An exposed β-strand beside a partly acidic surface poses a mixed chemical problem: a binder meets backbone groups, hydrophobic side chains and charges within a small area, and has to make up for the water it displaces from the polar ones. The target here, an HTH gntR-type domain-containing protein, presents such a site to a 65-residue minibinder. All the structures and effects below are computed, by predicting each complex and assessing its interface, and none is measured.

Target sequence: MPTSLYEQIADDLRRRILAGELSVGDDVPSEGELAEQWRTSRGPVRNALAALRSEGLVETRRGRPARVVARKAHHPVDVSIPFTKWVHDVGGEPGARTQEVSLRRADEEKARSLGIEPGDLVVDVVRLRLVDGRPTMLERLTFIEEVGRVLFDVDLDTVSITEYLDSRGFGYADVDHEIDAVAADDLDAELLDVEPGTPILRLHRVTRGADGRTFEASDDRYRSDIVRFTVAASGRAREGGHFIRALGA

Starting binder: MRVVTIDEDDEEIEVAAKNKEKAKVLFKGKLYPLTKDNEEFTIIPEEREDVSGKPLTLFRVRRKK

Folding the sequences together gives this model.
């Protein structure tokens, strides 16, 4: 279906916000200015601004033009989606800069997360992930030895880890997500280009294969000024009272 | 490739590096190149190829006692 006029206006403004042509705190052009620029009435312009507002990119103000409040991309967390695919879905260009691929003995926390013994070997992978060349997320991944060893021989700057592992027989079946906020430590600050102590979003993932065995635990740290997590919730009754608690974050 | 941190509890780690000349570890606030042994570490390199046939060095980094 062809893109409607309001979608074209929204897409243009979104692109300008994400590219930094309109910065946080800037006024978006007024409804009148946009209507003139696009040779249209105010209706499609209002719809475009409403879409940007619902996406968290602008705020409306009485008697004033809308203002850019944040350049944030929505990352759904009610499904497991590889970072590369997510970046493409939000219209960005994904990148990676691998910082560490190492084999070491698991501490107690890593062992617990992976369901192994402290002192068992694990592979740590640290990758800075980029959207349009901007530091956006820091992957801090830990794999059981069997799985992680296949990553030692791969240029991780150029591959999707999820897709590569799948091609090697280590596809995931289930992923548990846990979200919290942490203060950026020194590594986070250096790689993500934020001040130490900056609040950042952490997505902790525990990944299992079809056999139910945990093979990855990760600590994905996102710049909270760039990314927002989303989850879809149903308003209909839920039979049996199954695990809906993740919606209370 | 940037810097791999070695914790005080680590006795030995292995580190994969595409550019062996830039490979470093951080230990107790000090950076150590992996190109030769130093006061803290015995370093054993192993040259190999990645799956694309490109050079790769595996460093075994062992704490000195």
């Amino acid at each position: 279906m062809p893109t409607s006029l309001y979608e074209q206006i929204a897409d243009d403004l979104r692109r300008r916000i994400l590219a930094g042509e309109l910065s946080v705190g800037d006024d978006v052009p007024s409804e009148g200015e946009l209507a003139e620029q696009w040779r249209t009435s105010r209706g499609p312009v209002r719809n475009a601004l409403a879409a940007l507002r619902s996406e968290g990119l602008v705020e409306t103000r009485r008697g004033r033009p809308a203002r850019v409040v944040a350049r944030k991309a929505h990352h759904p967390v009610d499904v497991s989606i590889p970072f590369t695919k997510w970046v493409h879905d939000v219209g960005g260009e994904p990148g990676a800069r691998t910082q560490e691929v190492s084999l070491r003995r698991a501490d107690e926390e890593k062992a617990r997360s992976l369901g192994i013994e402290p002192g068992d070997l694990v592979v740590d992978v640290v990758r800075l992930r980029l959207v349009d060349g901007r530091p956006t997320m820091l992957e801090r991944l830990t794999f059981i030895e069997e799985v992680g060893r296949v990553l030692f021989d791969v240029d991780l700057d150029t591959v999707s880890i999820t897709e590569y592992l799948d091609s090697r027989g280590f596809g995931y079946a289930d992923v548990d997500h846990e979200i919290d906020a942490v203060a950026a430590d020194d590594l986070d600050a250096e790689l993500l280009d934020v001040e130490p102590g900056t609040p950042i979003l952490r997505l902790h993932r525990v990944t299992r294969g079809a056999d139910g065995r945990t093979f990855e635990a990760s600590d994905d740290r996102y710049r909270s000024d760039i990314v927002r997590f989303t989850v879809a919730a149903s308003g209909r009754a839920r039979e049996g009272g199954h695990f809906i608690r993740a919606l209370g974050a | 490739m940037r810097v791999v941190t070695i914790d005080e509890d680590d006795e030995e780690i292995e580190v994969a590096a595409k550019n062996k000349e830039k490979a470093k570890v951080l230990f107790k606030g000090k950076l150590y190149p992996l190109t030769k042994d130093n006061e803290e570490f015995t370093i054993i390199p192993e040259e190999r190829e990645d799956v694309s046939g490109k050079p790769l060095t595996l460093f075994r980094v062992r704490r000195k006692k």

The binder's first strand pairs with the target's strand, Glu14 with target Leu103 and Ala16 with target Val101. Nearby, binder Lys18, Arg48, Val51 and Leu58 meet the target stretch from Phe152 to Asp157. Each variant makes one substitution in the best design so far and is compared with it.

D50K reverses a charge in the binder's fourth strand, where Asp50 only grazes target Asp153 and Asp155. The variant is predicted to bind far worse. Lys50 finds no steady partner, and target Asp153 loses both its salt bridge to binder Arg48 and its backbone hydrogen bond to binder Val51. New contacts from binder Met1 to target Thr98, Gln99 and Glu100 do not compensate. Lysine looks attractive beside acidic residues, but the aspartate may be holding its own neighbours in position.

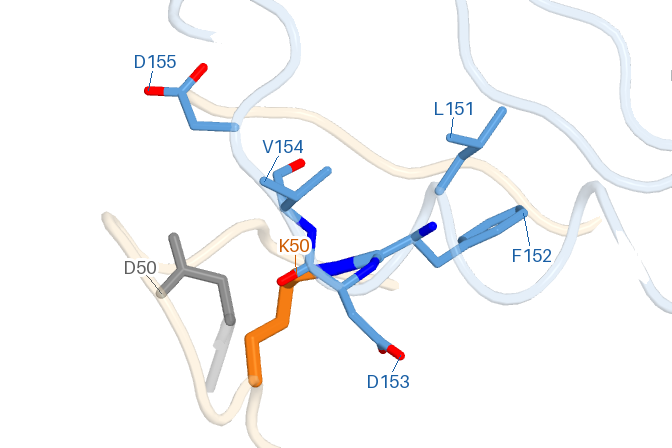
D50K near target Asp153, Val154 and Asp155, with the old side chain in gray, the new one in orange and target residues in blue. Only one of the repeated predictions is pictured each time, with dashes for its possible hydrogen bonds; the text counts only contacts that most of the models share.

K28G removes the side chain of a binder loop lysine that has no steady contact with the target. The change is predicted to be neutral. Glycine makes no contact either, so the loop probably matters little to the interface, and the starting design stays in place.

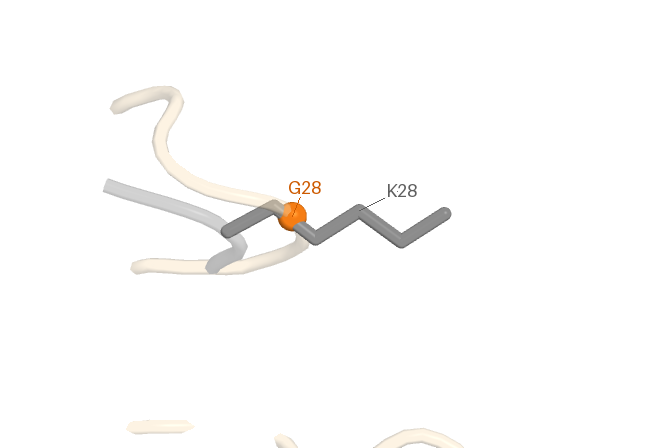
K28G, with no target residue close enough to be drawn.

In the binder's fifth strand, L58I alters a leucine that rests against target Phe152. The modelled interaction gets stronger, and Ile58 is carried forward. It touches the same phenylalanine, so the contacts alone do not explain the gain. Isoleucine branches at the β-carbon, which generally suits strands and may present a steadier hydrophobic surface to the ring.

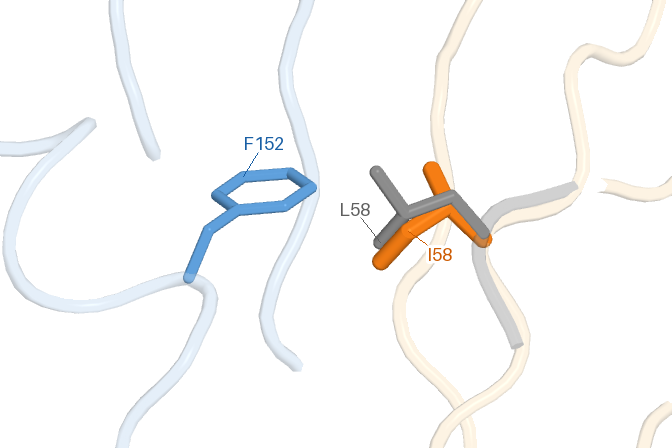
L58I beside target Phe152.

E14D shortens binder Glu14, which pairs with the backbone of target Leu103 and lies against Leu103 and Phe152. This is predicted to be tolerated, without a gain, and is not kept. Asp14 retains the Leu103 contacts but no longer reaches Phe152, while binder Arg2 picks up target Glu190 and Leu191. The backbone pairing, available to either residue, is probably the main job here.

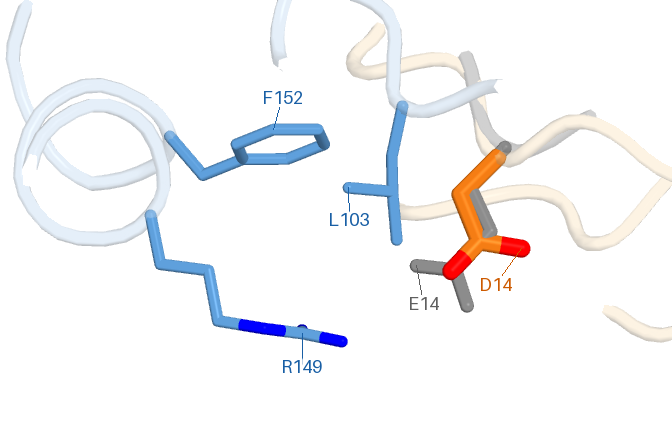
E14D with target Leu103, Arg149 and Phe152.

A16Y puts a large aromatic residue where binder Ala16 hydrogen bonds to the backbone of target Val101 and nestles against Val101 and Phe152. It is predicted to be severely damaging. The binder no longer settles into a reliable position on the target. A space suited to a methyl group likely cannot take a phenol ring without pushing the paired strands apart.

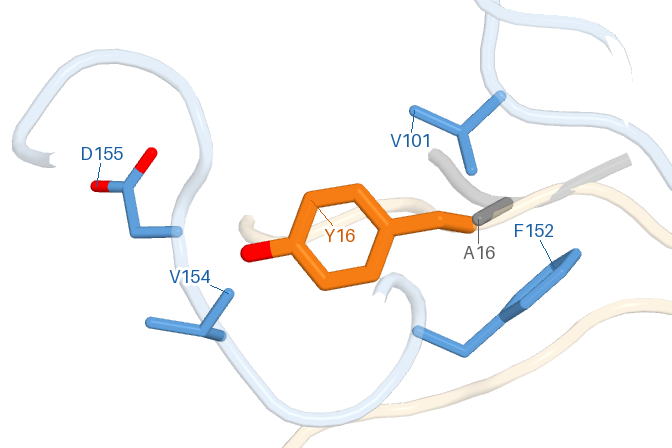
A16Y among target Val101, Phe152, Val154 and Asp155.

V4K places a positive charge in the binder's N-terminal loop, where Val4 leans on target Glu100. The substitution is predicted to impair binding greatly, and the modelled complex is too uncertain to assign contacts. The compact valine may fit against the glutamate's methylene groups in a way that a long, flexible lysine cannot, despite its complementary charge.

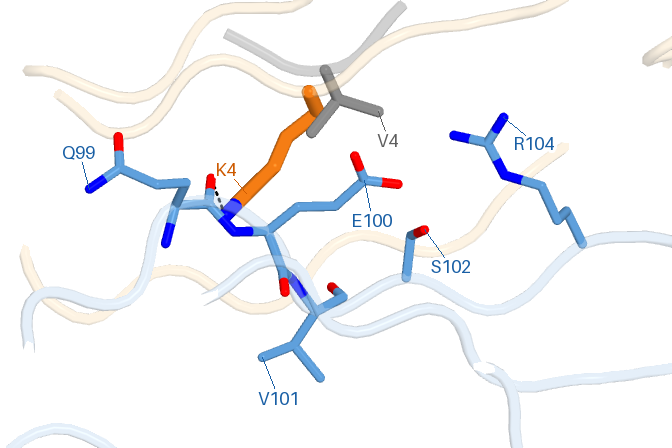
V4K with target Gln99, Glu100, Val101, Ser102 and Arg104.

K18Y replaces a binder loop lysine that forms salt bridges with target Asp155 and Asp157. This variant is predicted to bind better, so Tyr18 joins Ile58 in the best design so far. The tyrosine lies against Asp155 and hydrogen bonds to its backbone, and binder Asp50 now sits against target Asp153. Exposed salt bridges compete with water, so a ring offering both surface contact and a hydrogen bond may be worth more.

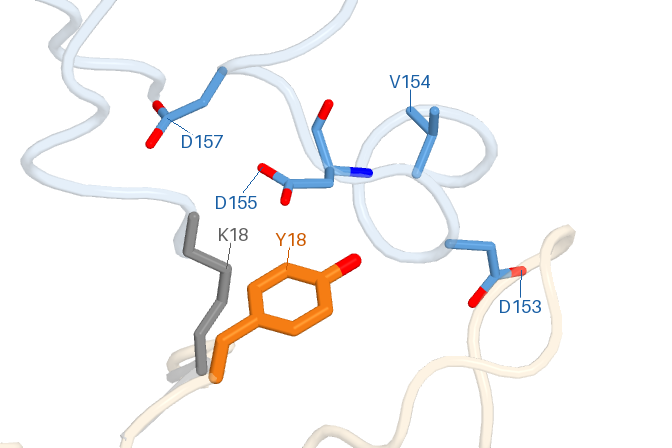
K18Y near target Asp153, Val154, Asp155 and Asp157.

I6F enlarges a binder loop residue that just brushes target Arg104. Predicted binding is essentially unchanged, and Ile6 stays. Phe6 has no lasting contact, although binder Asp7 gains a salt bridge to Arg104. The added hydrophobic surface apparently goes unused.

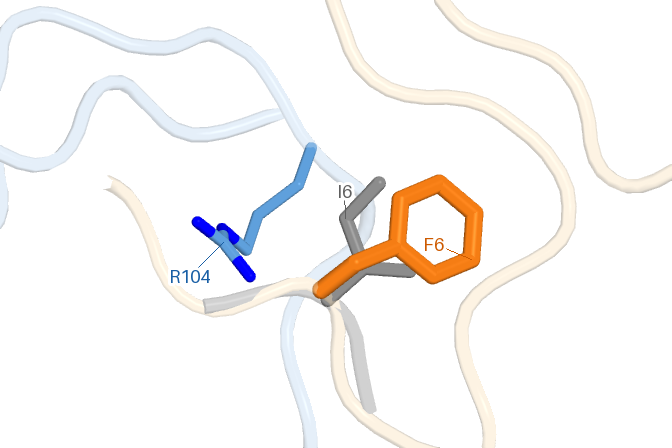
I6F beside target Arg104.

N38T changes a binder loop asparagine with no stable target contact. The modelled interaction gets weaker. Thr38 does not engage the target either, but binder Asp50 loses its contact with target Asp153. An indirect effect is plausible, since asparagine adopts loop conformations that threonine disfavours, though the contacts do not establish a cause.

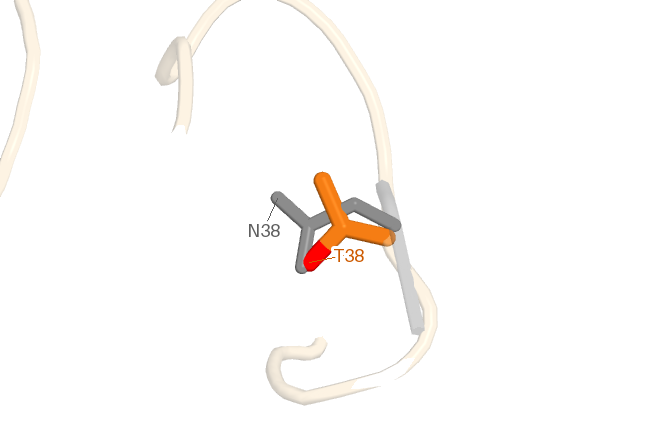
N38T, with no target residue near enough to show.

I13T introduces a hydroxyl into the binder's first strand, where Ile13 lies along target Arg104. It is predicted to be deleterious. Thr13 still touches the arginine, but being smaller and more polar, it probably covers the hydrocarbon part of that side chain less well.

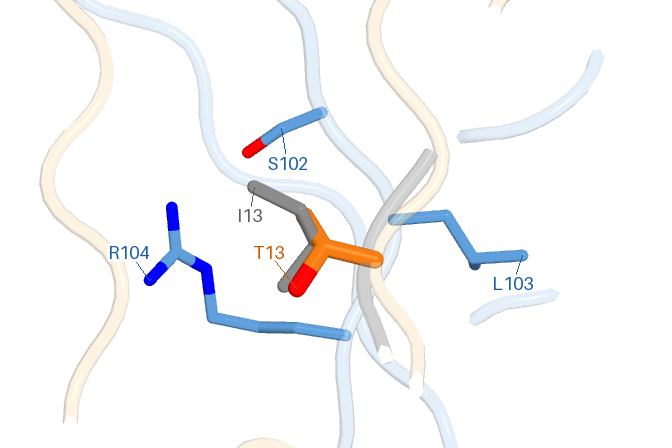
I13T with target Ser102, Leu103 and Arg104.

At the binder's N-terminus, M1K replaces a methionine in glancing contact with target Gln99. The predicted effect is neutral, and the substitution is not retained. Lys1 is just as peripheral. The salt bridge from binder Arg48 to target Asp153 disappears, which suggests that it is dispensable.

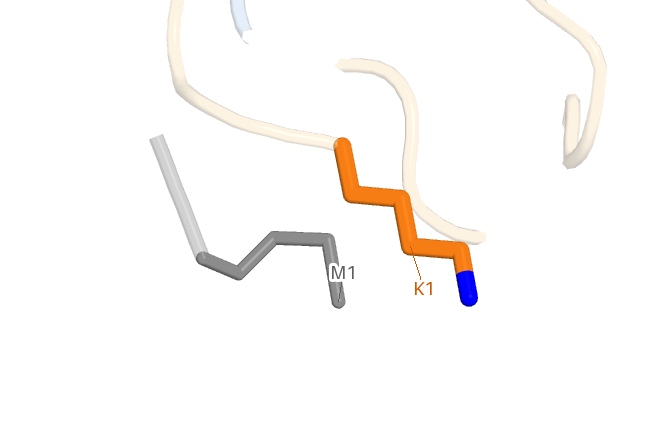
M1K, with the old binder laid onto the new pose and no target residue close enough to be drawn.

R2Y exchanges binder Arg2, which stretches across target Gln99, Leu187 and Leu191, for an aromatic residue. The variant is predicted to bind about as well, so Arg2 remains. Tyr2 only skims target Thr98 and Gln99. Binder Tyr18 gains a hydrogen bond to the backbone of target Val154, while binder Arg48 loses its salt bridge, and these shifts may offset one another.

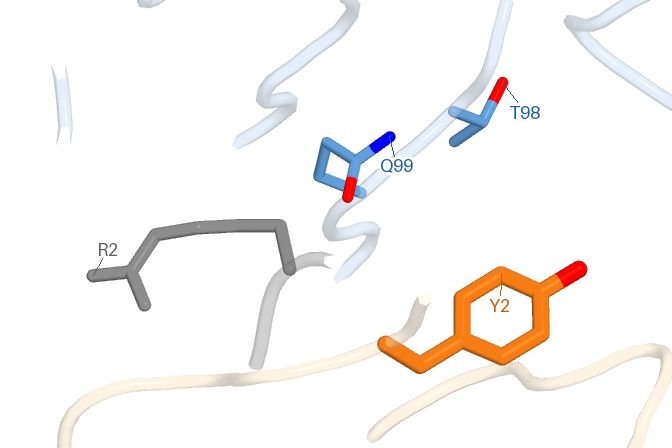
R2Y near target Thr98 and Gln99, with the old binder laid onto the new pose.

D50H puts an imidazole in place of binder Asp50, which now rests against target Asp153. The modelled interaction gets much weaker. His50 contacts target Asp153, Val154 and Asp155 and hydrogen bonds to the backbone of the latter two, and binder Lys54 also reaches Asp155. However, binder Tyr18 loses its hold on Asp155. As with lysine at this position, the cost seems to lie in disturbing other residues' contacts, even though histidine itself touches more of the target.

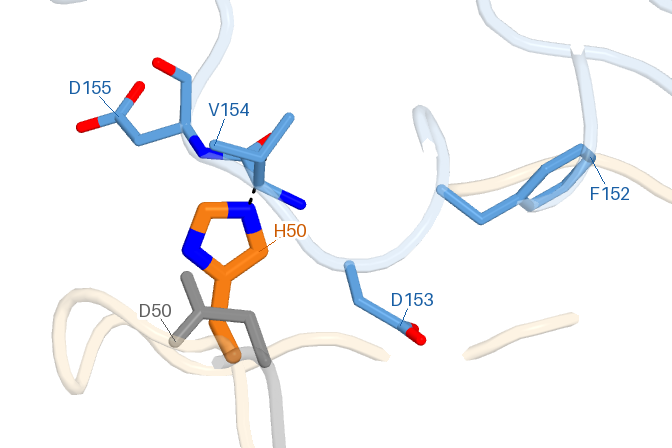
D50H with target Phe152, Asp153, Val154 and Asp155.

V15L lengthens a residue in the binder's first strand that lightly touches target Val101 and Ser102. It is predicted to be neutral and is not kept. Leu15 makes firmer contact with Ser102, but a small polar partner probably offers little hydrophobic reward.

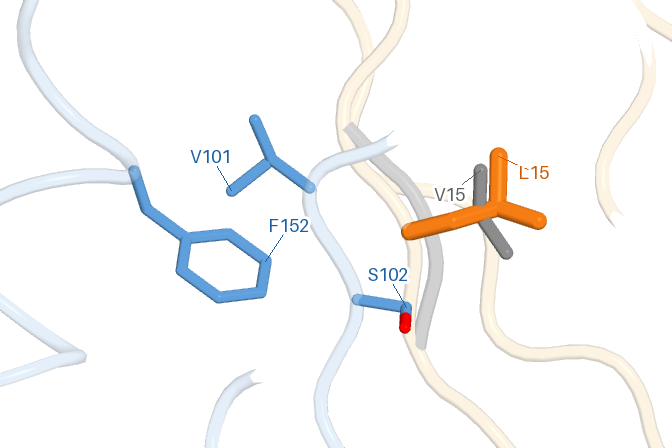
V15L near target Val101, Ser102 and Phe152.

I13L swaps the binder isoleucine lying against target Arg104 for its isomer. The change is predicted to be tolerated, with no advantage over Ile13, which stays. Leu13 keeps the contact, while binder Arg48 loses its salt bridge. Taken with threonine, this suggests that size and hydrophobicity matter more here than β-branching.

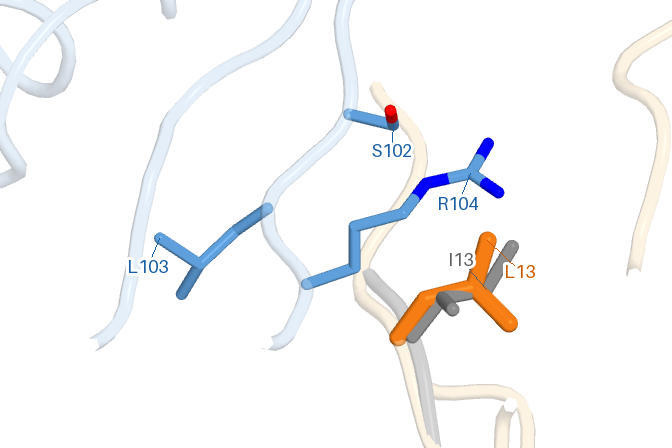
I13L with target Ser102, Leu103 and Arg104.

V4Y brings an aromatic ring to the spot where binder Val4 meets target Glu100. The variant is predicted to bind worse. Tyr4 still contacts Glu100, and binder Val15 gains contact with target Ser102, but binder Arg2 comes off target Gln99 and binder Ala16 no longer fits closely against target Val101. The bulk likely shifts the strand, consistent with a preference for a compact residue over either tyrosine or lysine.

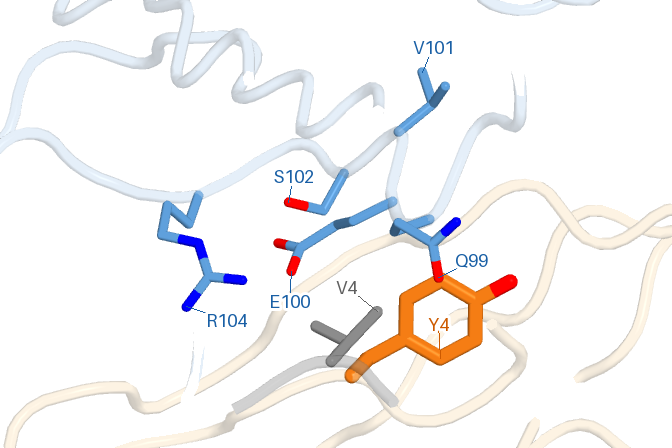
V4Y with target Gln99, Glu100, Val101, Ser102 and Arg104.

E12D trims binder Glu12, a first-strand residue in marginal contact with target Leu103 and Arg104. The modelled interaction holds steady, and Glu12 is retained. Asp12 grazes only Leu103, and binder Arg48 again loses its salt bridge. Side-chain length appears unimportant at this fringe of the interface.

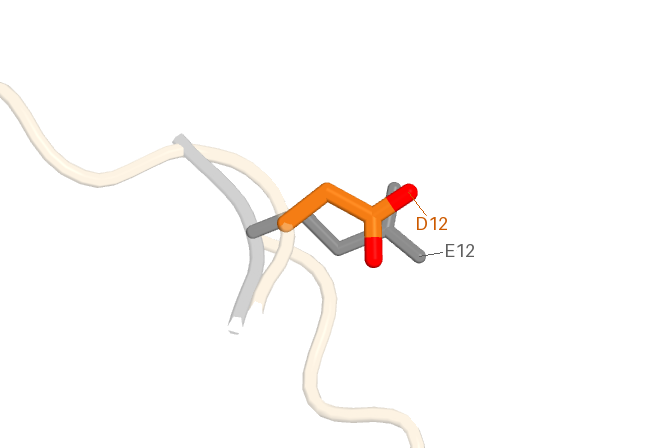
E12D, with no target residue close enough to appear.

R2K keeps the positive charge of binder Arg2, which contacts target Gln99, Leu187 and Leu191. It is predicted to be neutral and is not adopted. Lys2 gives up the leucines, stays against Gln99 and hydrogen bonds to the backbone of target Thr98, apparently an even trade.

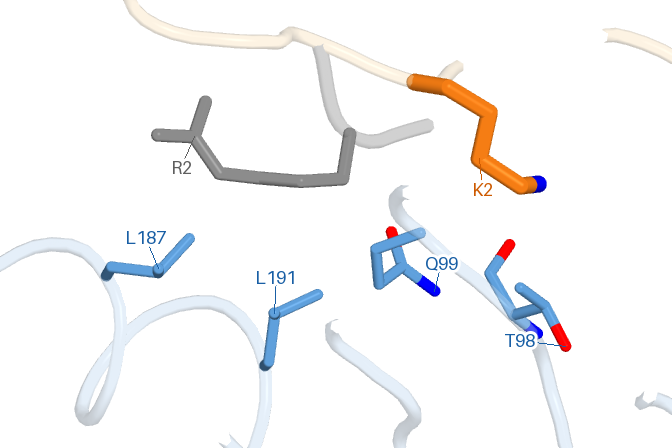
R2K with target Thr98, Gln99, Leu187 and Leu191.

The best design overall carries L58I and K18Y. It is predicted to bind far better than the start, with a confidently modelled interface.

Final binder: MRVVTIDEDDEEIEVAAYNKEKAKVLFKGKLYPLTKDNEEFTIIPEEREDVSGKPLTIFRVRRKK

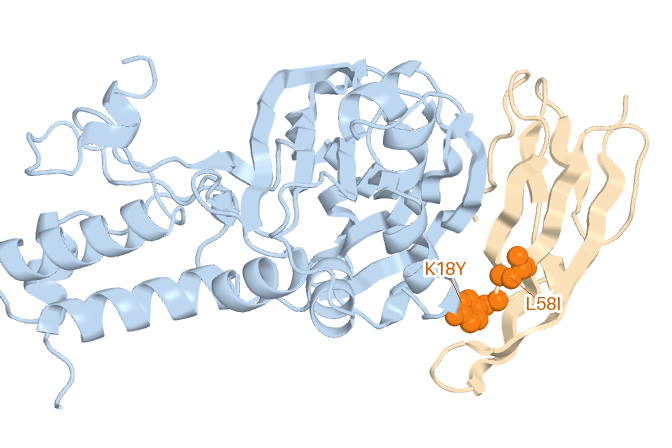
The whole final complex, with the target in pale blue, the binder in pale orange and the side chains changed by K18Y and L58I as orange spheres.

For this target, the predictions favour a binder strand that pairs with the backbone of target Val101 and Leu103 through positions 16 and 14. Around that pairing they favour a small residue such as alanine at 16, a compact valine at 4 against target Glu100, and isoleucine or leucine at 13 along target Arg104. On the neighbouring patch, they favour isoleucine at 58 against target Phe152, tyrosine at 18 against target Asp155, and aspartate at 50, next to the backbone hydrogen bond from binder Val51 to target Asp153.

Binder positions 1, 2, 6, 12, 14, 15 and 28 accept the substitutions tried. The predictions disfavour bulk at 4 or 16, threonine at 13 or 38, and lysine or histidine at 50. They also argue against choosing lysine simply because the target is acidic nearby: at 4, 18 and 50, another residue is predicted to bind better.